Designing a minibinder against a DUF4303 domain-containing protein

The target, a DUF4303 domain-containing protein from Gammaproteobacteria: MFSEEKMEYCINKIEKALLEYFRSNLERLSDKEIDLIDIGVFPWHSKIEVSFYESGDSASLDDIAAWKLYDFSSMNEGHWNLGLDVAEDLSKEWDKSRDILPFLFDFSSAVTSDAVRAAIGEYKLSNNFCVQILDPDKPNSKNYCEW

The starting binder, 72 residues long: MLTEEQQALIERYNDVMEQIPAMERDPVIERIGLPPGGHFSRTFAREAMADYSEEEIAEVLAEAQAVYEALQ

Structure prediction before any mutation:
């Protein structure tokens, strides 16, 4: 829980960061059909990892770090300034709360906004496409993203 | 090339690590040369310990078990 107006501020800032990310990477990924997007939230390391499961990838769906397009955001860090700003805010709030759930809910709200859905919709998405946000502390985490 | 015993020890390590909260895995992740603060990966653990002896894998497993037990 962020104090005062930070919940609304944090969600809006996350939304803008996600818009910047997906819009800026569309050209590089335009020839790839995407089955799944994972948004990894790791506040204790000031880190947000956006990963894509490309159709035909041989990796297991539950072994995200083994995906061919794992952590595609790290390849764009020079172009994802808003993501770095959000990650810094997450780390500061993590130092206070040590509770992951509010972050997962905030990212779910941001990624499912109309604007971010529209940006993701410009990608080549498979018929069963989904976005997932998992609790990194839970094996078999449920998907906190209400895609 | 890992023997069946080495592979089994690595999978026991992976099973224990999945039960540890992500932040608390970091010291053990760093011990095997992997970057902390991301998604846990059974595949990267196998690759990181691909040239470990059975004794070396057992030591890493024991460390993971100790972290798990300390959190109970």
């Amino acid at each position: 829980m962020f104090s005062e107006e930070k919940m609304e501020y944090c969600i809006n800032k996350i939304e803008k960061a996600l818009l910047e990310y997906f819009r800026s990477n569309l050209e590089r990924l335009s020839d790839k059909e995407i089955d799944l997007i994972d948004i990894g939230v790791f506040p204790w390391h000031s880190k947000i990892e956006v990963s894509f499961y490309e159709s035909g990838d041989s990796a297991s769906l539950d072994d995200i770090a083994a995906w061919k397009l794992y952590d595609f955001s790290s390849m764009n860090e020079g172009h994802w300034n808003l993501g770095l700003d959000v990650a810094e805010d997450l780390s500061k709030e993590w130092d206070k709360s040590r509770d992951i759930l509010p972050f997962l809910f905030d990212f779910s709200s941001a990624v499912t906004s109309d604007a971010v859905r529209a940006a993701i919709g410009e990608y080549k998405l498979s018929n069963n496409f989904c976005v997932q946000i998992l609790d990194p502390d839970k094996p078999n985490s449920k998907n906190y993203c209400e895609w | 090339m890992l023997t069946e015993e080495q592979q089994a020890l690595i999978e026991r390590y992976n099973d224990v690590m999945e039960q540890i909260p992500a932040m608390e895995r970091d010291p053990v992740i760093e011990r095997i040369g992997l970057p902390p603060g991301g998604h846990f990966s059974r595949t990267f653990a196998r690759e990181a310990m691909a040239d470990y002896s059975e004794e070396e894998i057992a030591e890493v497993l024991a460390e993971a078990q100790a972290v798990y037990e300390a959190l109970q």

The binder's second helix lies against target Trp44, His45, Trp94, Pro136 and Asp137. The following loop reaches target Asp38, Phe42, Ile64 and Tyr70, and the third helix begins beside target Asp63, Ala65 and Ala66. All structures and binding outcomes here are computed, not measured.

Each design changes the best binder so far, called the reference, which is initially the starting sequence. Residues belong to the binder unless marked as the target's.

Design 1 is Glu30Asp + Pro35Tyr + Phe44Arg. Phe44 rests on target Ala65, while the other two have no lasting contact. Does this variant enhance predicted binding?

Result: No, it is about the same, and the reference stays. Arg44 hydrogen-bonds to the backbone of target Ala65, and Tyr35 grazes target Lys47 and Glu49. The new bond may merely offset the lost packing.

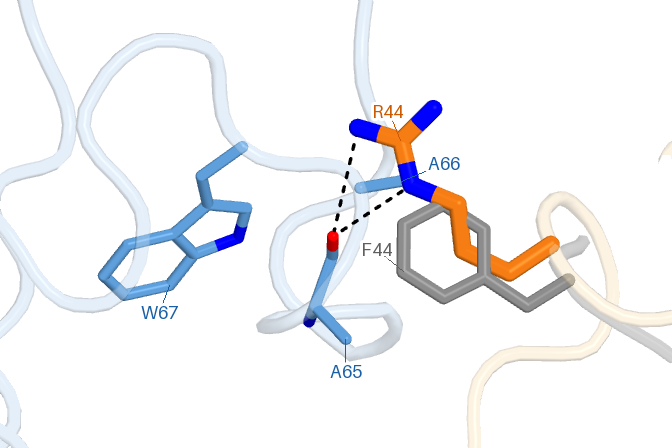
Phe44Arg beside target Ala65, Ala66 and Trp67, with the old side chain gray, the new one orange and target residues blue. Here and below, any dashes link polar atoms that lie close in one sampled model; a bond that most other predictions lack is treated as absent in the text.

Design 2 is Pro21Ala + Arg25Lys + Phe44Trp. Pro21 grazes target Asp137, Arg25 hydrogen-bonds to the backbone of target Pro136, and Phe44 rests on target Ala65. Tighter or looser predicted binding?

Result: Far looser. The binder cannot be placed reliably, so no contacts are available to explain the loss.

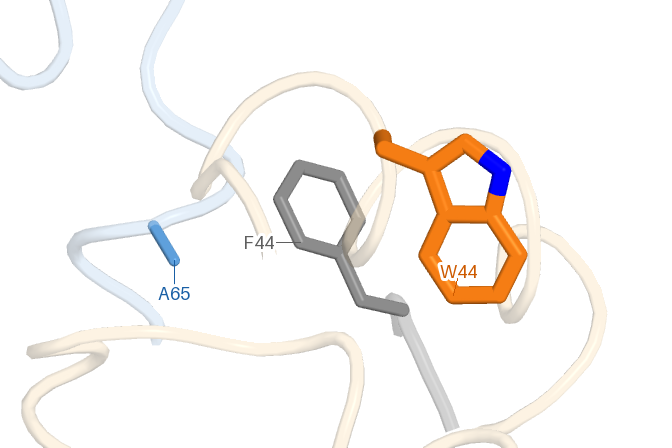
Phe44Trp near target Ala65, overlaid on the reference pose.

Design 3 is Thr3Ser + Ile20Leu + Phe44Arg. Of the old residues, only Phe44 has a steady partner, target Ala65. Is this variant expected to bind more tightly or more loosely than the reference?

Result: More tightly, and it becomes the reference. Arg44 both packs against target Ala65 and hydrogen-bonds to its backbone. That may help, but design 1 has the same arginine without a gain, so Ser3 and Leu20 may contribute despite having no steady contacts.

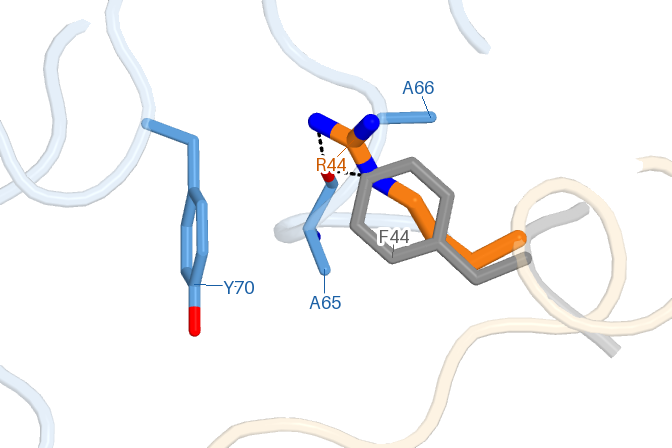
Phe44Arg beside target Ala65, Ala66 and Tyr70.

Design 4 is Glu18Asn + Gly38Arg + Arg42Asp. Glu18 rests on target Pro139, Gly38 brushes target Phe42, Glu49 and Tyr70, and Arg42 grazes target Asp63. What do these changes do to the modelled strength of the complex?

Result: They weaken it greatly. Arg38 forms salt bridges with target Glu49 and Asp71 but sits near the like charge of target Lys47. Asn18 hardly reaches target Pro139, and Arg25 loses its hydrogen bond. Repulsion and the loss of a flexible glycine may outweigh the bridges.

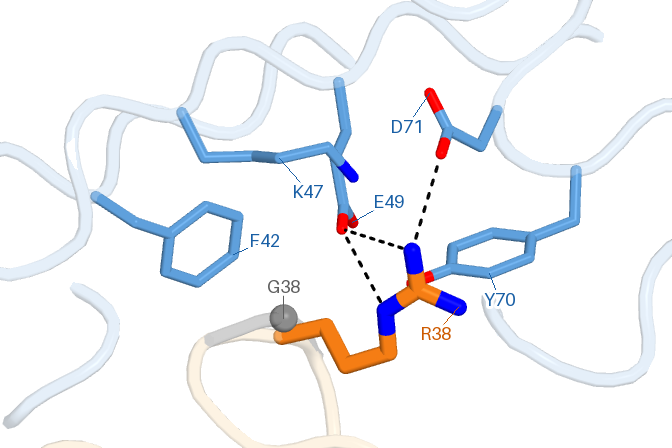
Gly38Arg among target Phe42, Lys47, Glu49, Tyr70 and Asp71.

Design 5 is Asp26Pro, in the second helix. In the reference, Asp26 hydrogen-bonds to target Trp44. Does predicted binding rise?

Result: Yes, it rises, and this becomes the reference. Pro26 lies against target His45, and the loop gains contacts with target Glu49, Ala65 and Tyr70, while contacts with target Asp38, Trp94 and Pro139 are lost. The rigid proline may seat the loop better.

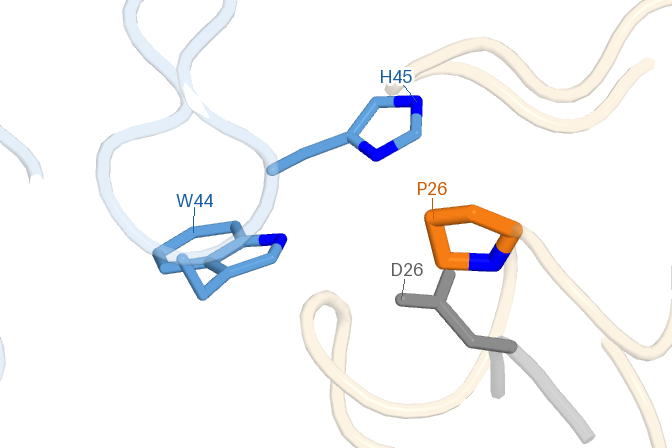
Asp26Pro beside target Trp44 and His45.

Design 6 is Arg25Ala + His39Tyr + Ser41Asn. Arg25 grazes target Pro136, His39 nestles against target Phe42, Ile64 and Tyr70, and Ser41 hydrogen-bonds to target Asp63 and touches target Ala65. Is a gain of affinity predicted?

Result: No, a large loss is, and the bound position is uncertain. Larger side chains at 39 and 41 may not fit, though no change is tested alone.

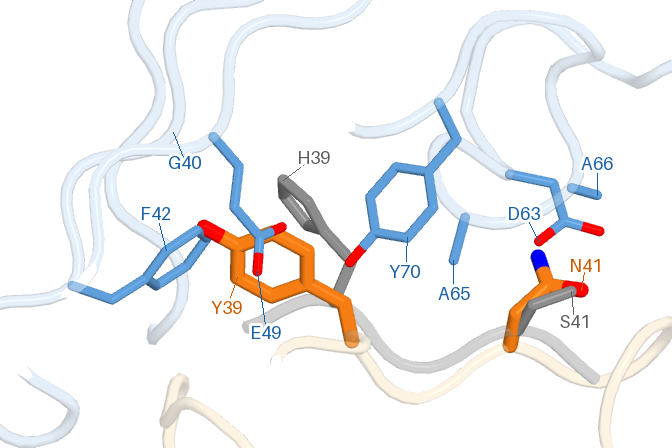
His39Tyr + Ser41Asn near target Phe42, Asp63 and Tyr70, overlaid on the reference pose.

Design 7 is Pro26Asp + Ile29Tyr + Pro35Tyr. Pro26 lies against target His45, while Ile29 and Pro35 have no steady partner. Does this variant enhance predicted binding?

Result: Yes, and it becomes the reference. Asp26 hydrogen-bonds to target His45, Glu18 and Met23 regain target Pro139 and Trp94, and the Pro36 backbone switches its bond from target His45 to target Tyr70. This is design 3 plus two tyrosines, so that pair appears helpful. Neither holds a steady contact, which suggests an indirect effect.

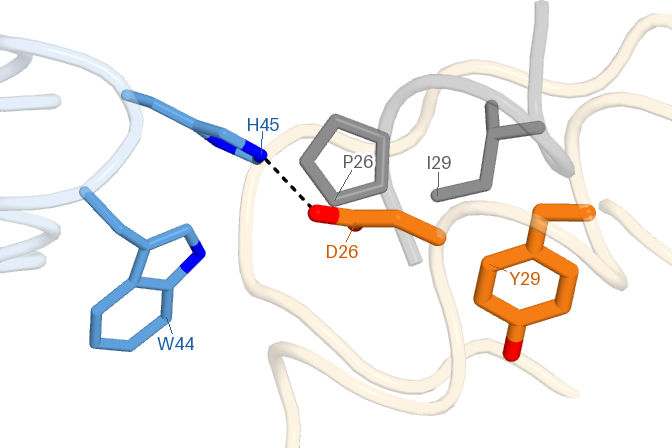
Pro26Asp + Ile29Tyr with target Trp44 and His45.

Design 8 is Asp26Met + Gly37Arg + Arg44Glu. Asp26 hydrogen-bonds to target His45, the Gly37 backbone to target Tyr70, and Arg44 to the backbone of target Ala65. Tighter or looser predicted binding?

Result: Much looser. All three new residues touch the same partners but without those hydrogen bonds. Glutamate, for example, cannot donate to a backbone carbonyl as arginine can. New bonds from Gly38 and His39 apparently fail to compensate.

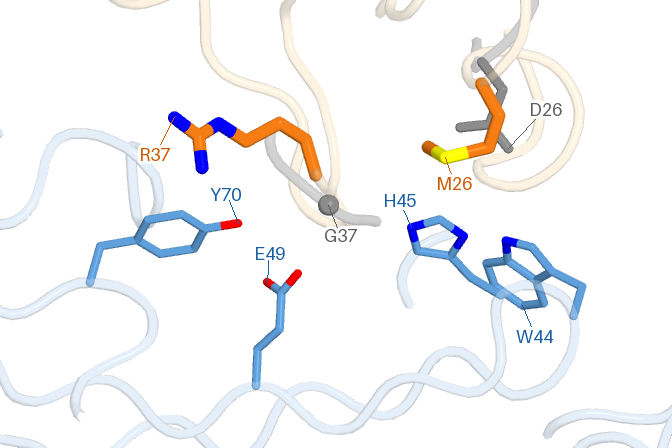
Asp26Met + Gly37Arg beside target Trp44, His45, Glu49 and Tyr70.

Design 9 is Glu18Ile + Gln19Leu + Ser41Val. In the first helix, Glu18 rests on target Pro139 and Gln19 grazes it, while Ser41 hydrogen-bonds to target Asp63. Is this variant expected to bind more tightly or more loosely?

Result: Far more loosely, with no dependable model of the complex. Valine lacks the hydroxyl that pairs with target Asp63, which is one possible cause.

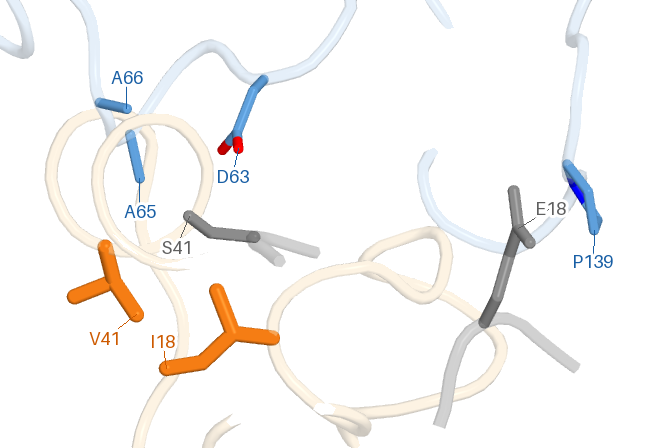
Glu18Ile + Ser41Val near target Pro139 and Asp63, overlaid on the reference pose.

Design 10 is Ala22Val + Asp26Glu + Gly37Asn. Ala22 sits against target Trp44 and Pro136, its backbone bonded to target Asp137. Asp26 bonds to target His45, and Gly37 to target Tyr70. What happens to the modelled strength of the complex?

Result: It drops sharply. Val22 and Glu26 both add contacts, and Asn37 bonds to target Glu49 in place of target Tyr70. The contacts alone do not explain the size of the loss, though crowding or loop strain might.

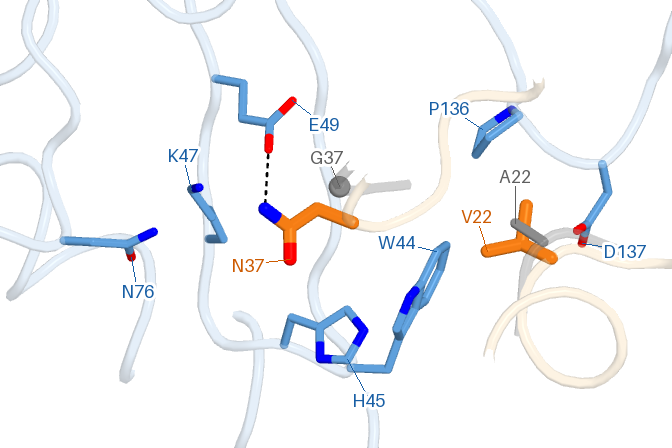
Ala22Val + Gly37Asn among target Trp44, Glu49, Pro136 and Asp137.

Design 11 is Met23Pro. Met23 packs against target Trp44 and Trp94. Does predicted binding rise?

Result: No, it falls steeply. Pro23 keeps target Trp44 but loses target Trp94. It is probably too short to span both rings, and may also disturb the helix.

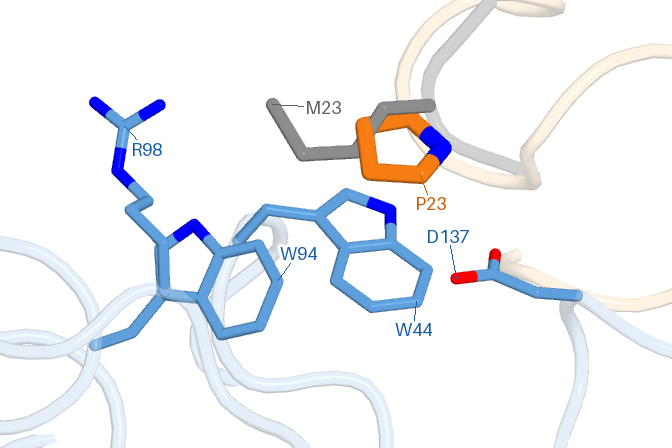
Met23Pro beside target Trp44 and Trp94.

Design 12 is Gln19Phe + Gly38Glu + Arg44Tyr. Gln19 grazes target Pro139, Gly38 brushes target Phe42, His45, Glu49 and Pro136, and Arg44 bonds to target Ala65. Is a gain of affinity predicted?

Result: No, predicted affinity is far lower, and no trustworthy placement emerges. Glu38 might crowd the site and repel target Glu49, but the other changes could also be responsible.

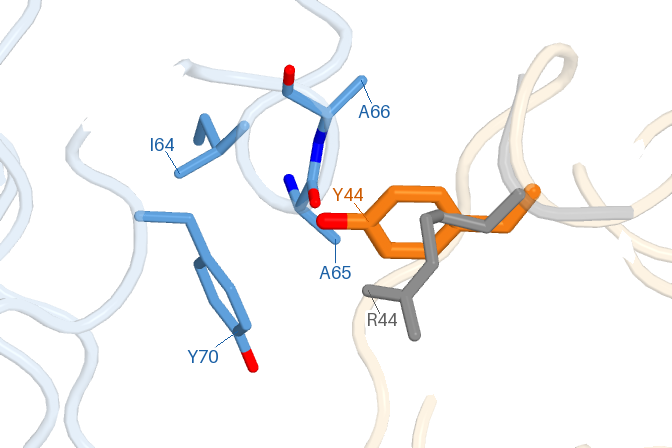
Arg44Tyr near target Ile64, Ala65, Ala66 and Tyr70, overlaid on the reference pose.

Design 13 is Gly38Ala. This loop glycine lightly touches target Phe42, His45, Glu49 and Pro136. Does the variant enhance predicted binding?

Result: No, it greatly reduces it. Ala38 makes only glancing contacts, and although Pro36 and His39 gain others, Pro36 and Gly37 lose their backbone bonds to target Tyr70. The loop probably needs a shape or close approach that even a methyl group hinders.

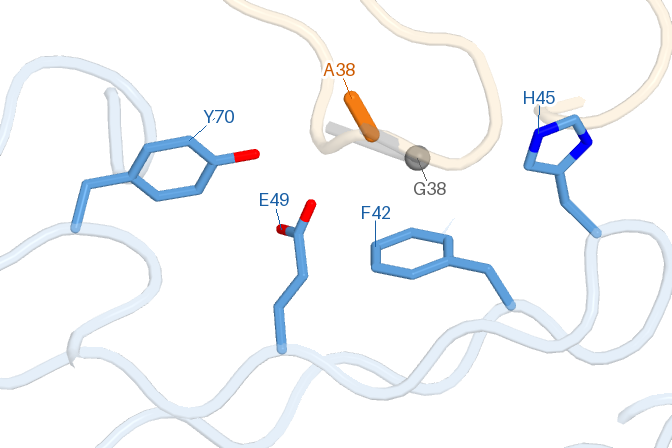
Gly38Ala among target Phe42, His45, Glu49 and Tyr70.

Design 14 is Gln19Lys. Gln19 just reaches target Pro139. Tighter or looser predicted binding?

Result: Looser. Lys19 has no lasting contact with the target, and so small a difference does not clearly explain the decline.

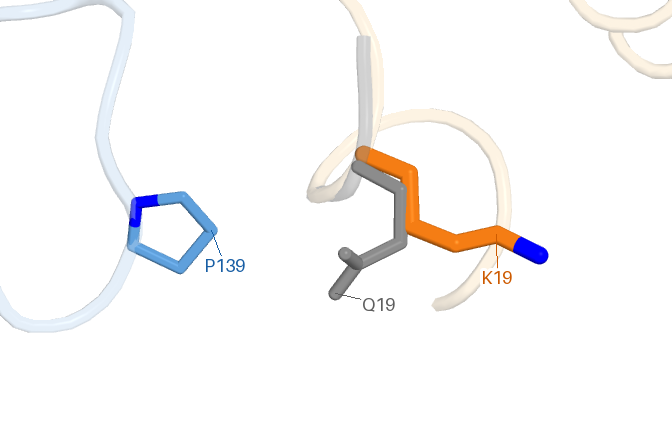
Gln19Lys with target Pro139.

Design 15 is Met23Ser. Met23 spans target Trp44 and Trp94. Is this variant expected to bind more tightly or more loosely?

Result: Far more loosely. Ser23 reaches only target Trp44, and Gly37 loses its bond to target Tyr70. Serine and proline both give up target Trp94, suggesting that methionine's long nonpolar side chain matters.

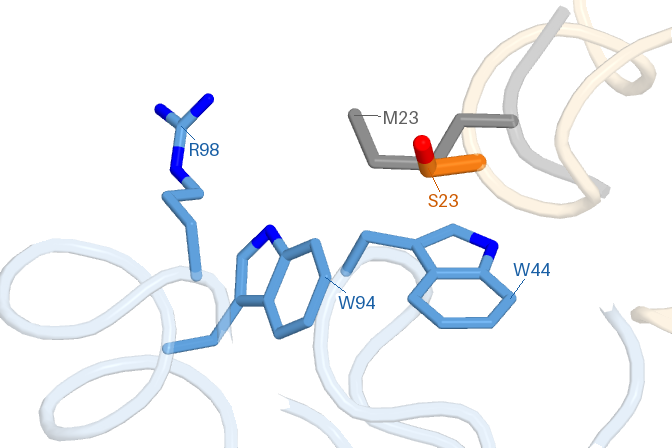
Met23Ser beside target Trp44, Trp94 and Arg98.

Design 16 is Gly37Leu + Ser41Asp + Arg42Leu. Gly37 bonds to target Tyr70, while Ser41 bonds to target Asp63 and Arg42 grazes it. What do these changes do to the modelled strength of the complex?

Result: They weaken it greatly. Asp41 places a negative charge beside target Asp63, both leucines make only faint contacts, and the loop loses its hold on target Tyr70. Repulsion and a displaced loop are plausible causes.

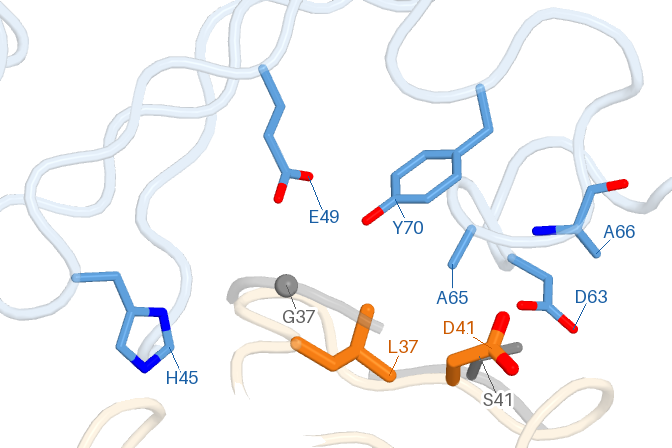
Gly37Leu + Ser41Asp among target His45, Asp63, Ala65 and Tyr70.

The best binder is design 7, which carries Thr3Ser + Ile20Leu + Ile29Tyr + Pro35Tyr + Phe44Arg. It is predicted to bind far better than the start, with a confidently modelled interface.

Its sequence: MLSEEQQALIERYNDVMEQLPAMERDPVYERIGLYPGGHFSRTRAREAMADYSEEEIAEVLAEAQAVYEALQ

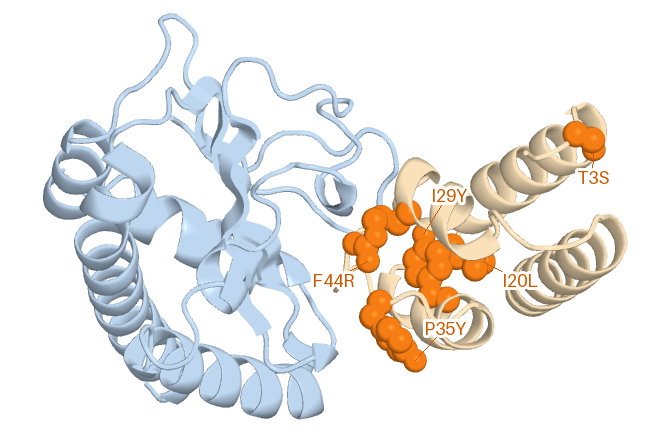
The final complex, with the target pale blue, the binder pale orange and side chains that differ from the start as orange spheres.

In the second helix, the predictions favor a long nonpolar Met23 across target Trp44 and Trp94. The best design also keeps a small Ala22 against target Trp44 and Pro136, and Arg25 bonded to the backbone of target Pro136. At position 26, aspartate and proline both appear in improved designs, each meeting target His45.

In the loop, they favor glycine at 38 and probably 37, with the backbone bonded to target Tyr70. Combined changes suggest keeping His39 against target Phe42, Ile64 and Tyr70, and a small hydroxyl at 41, which joins Thr43 in bonding to target Asp63. Arg44 offers target Ala65 both packing and a hydrogen bond, and the tyrosines at 29 and 35 seem useful as a pair.

The predictions argue against shortening residue 23, enlarging the loop glycines, putting lysine at 19, or bringing like charges near target Lys47 or Asp63. Extra contacts, even salt bridges, do not guarantee better predicted binding at this site.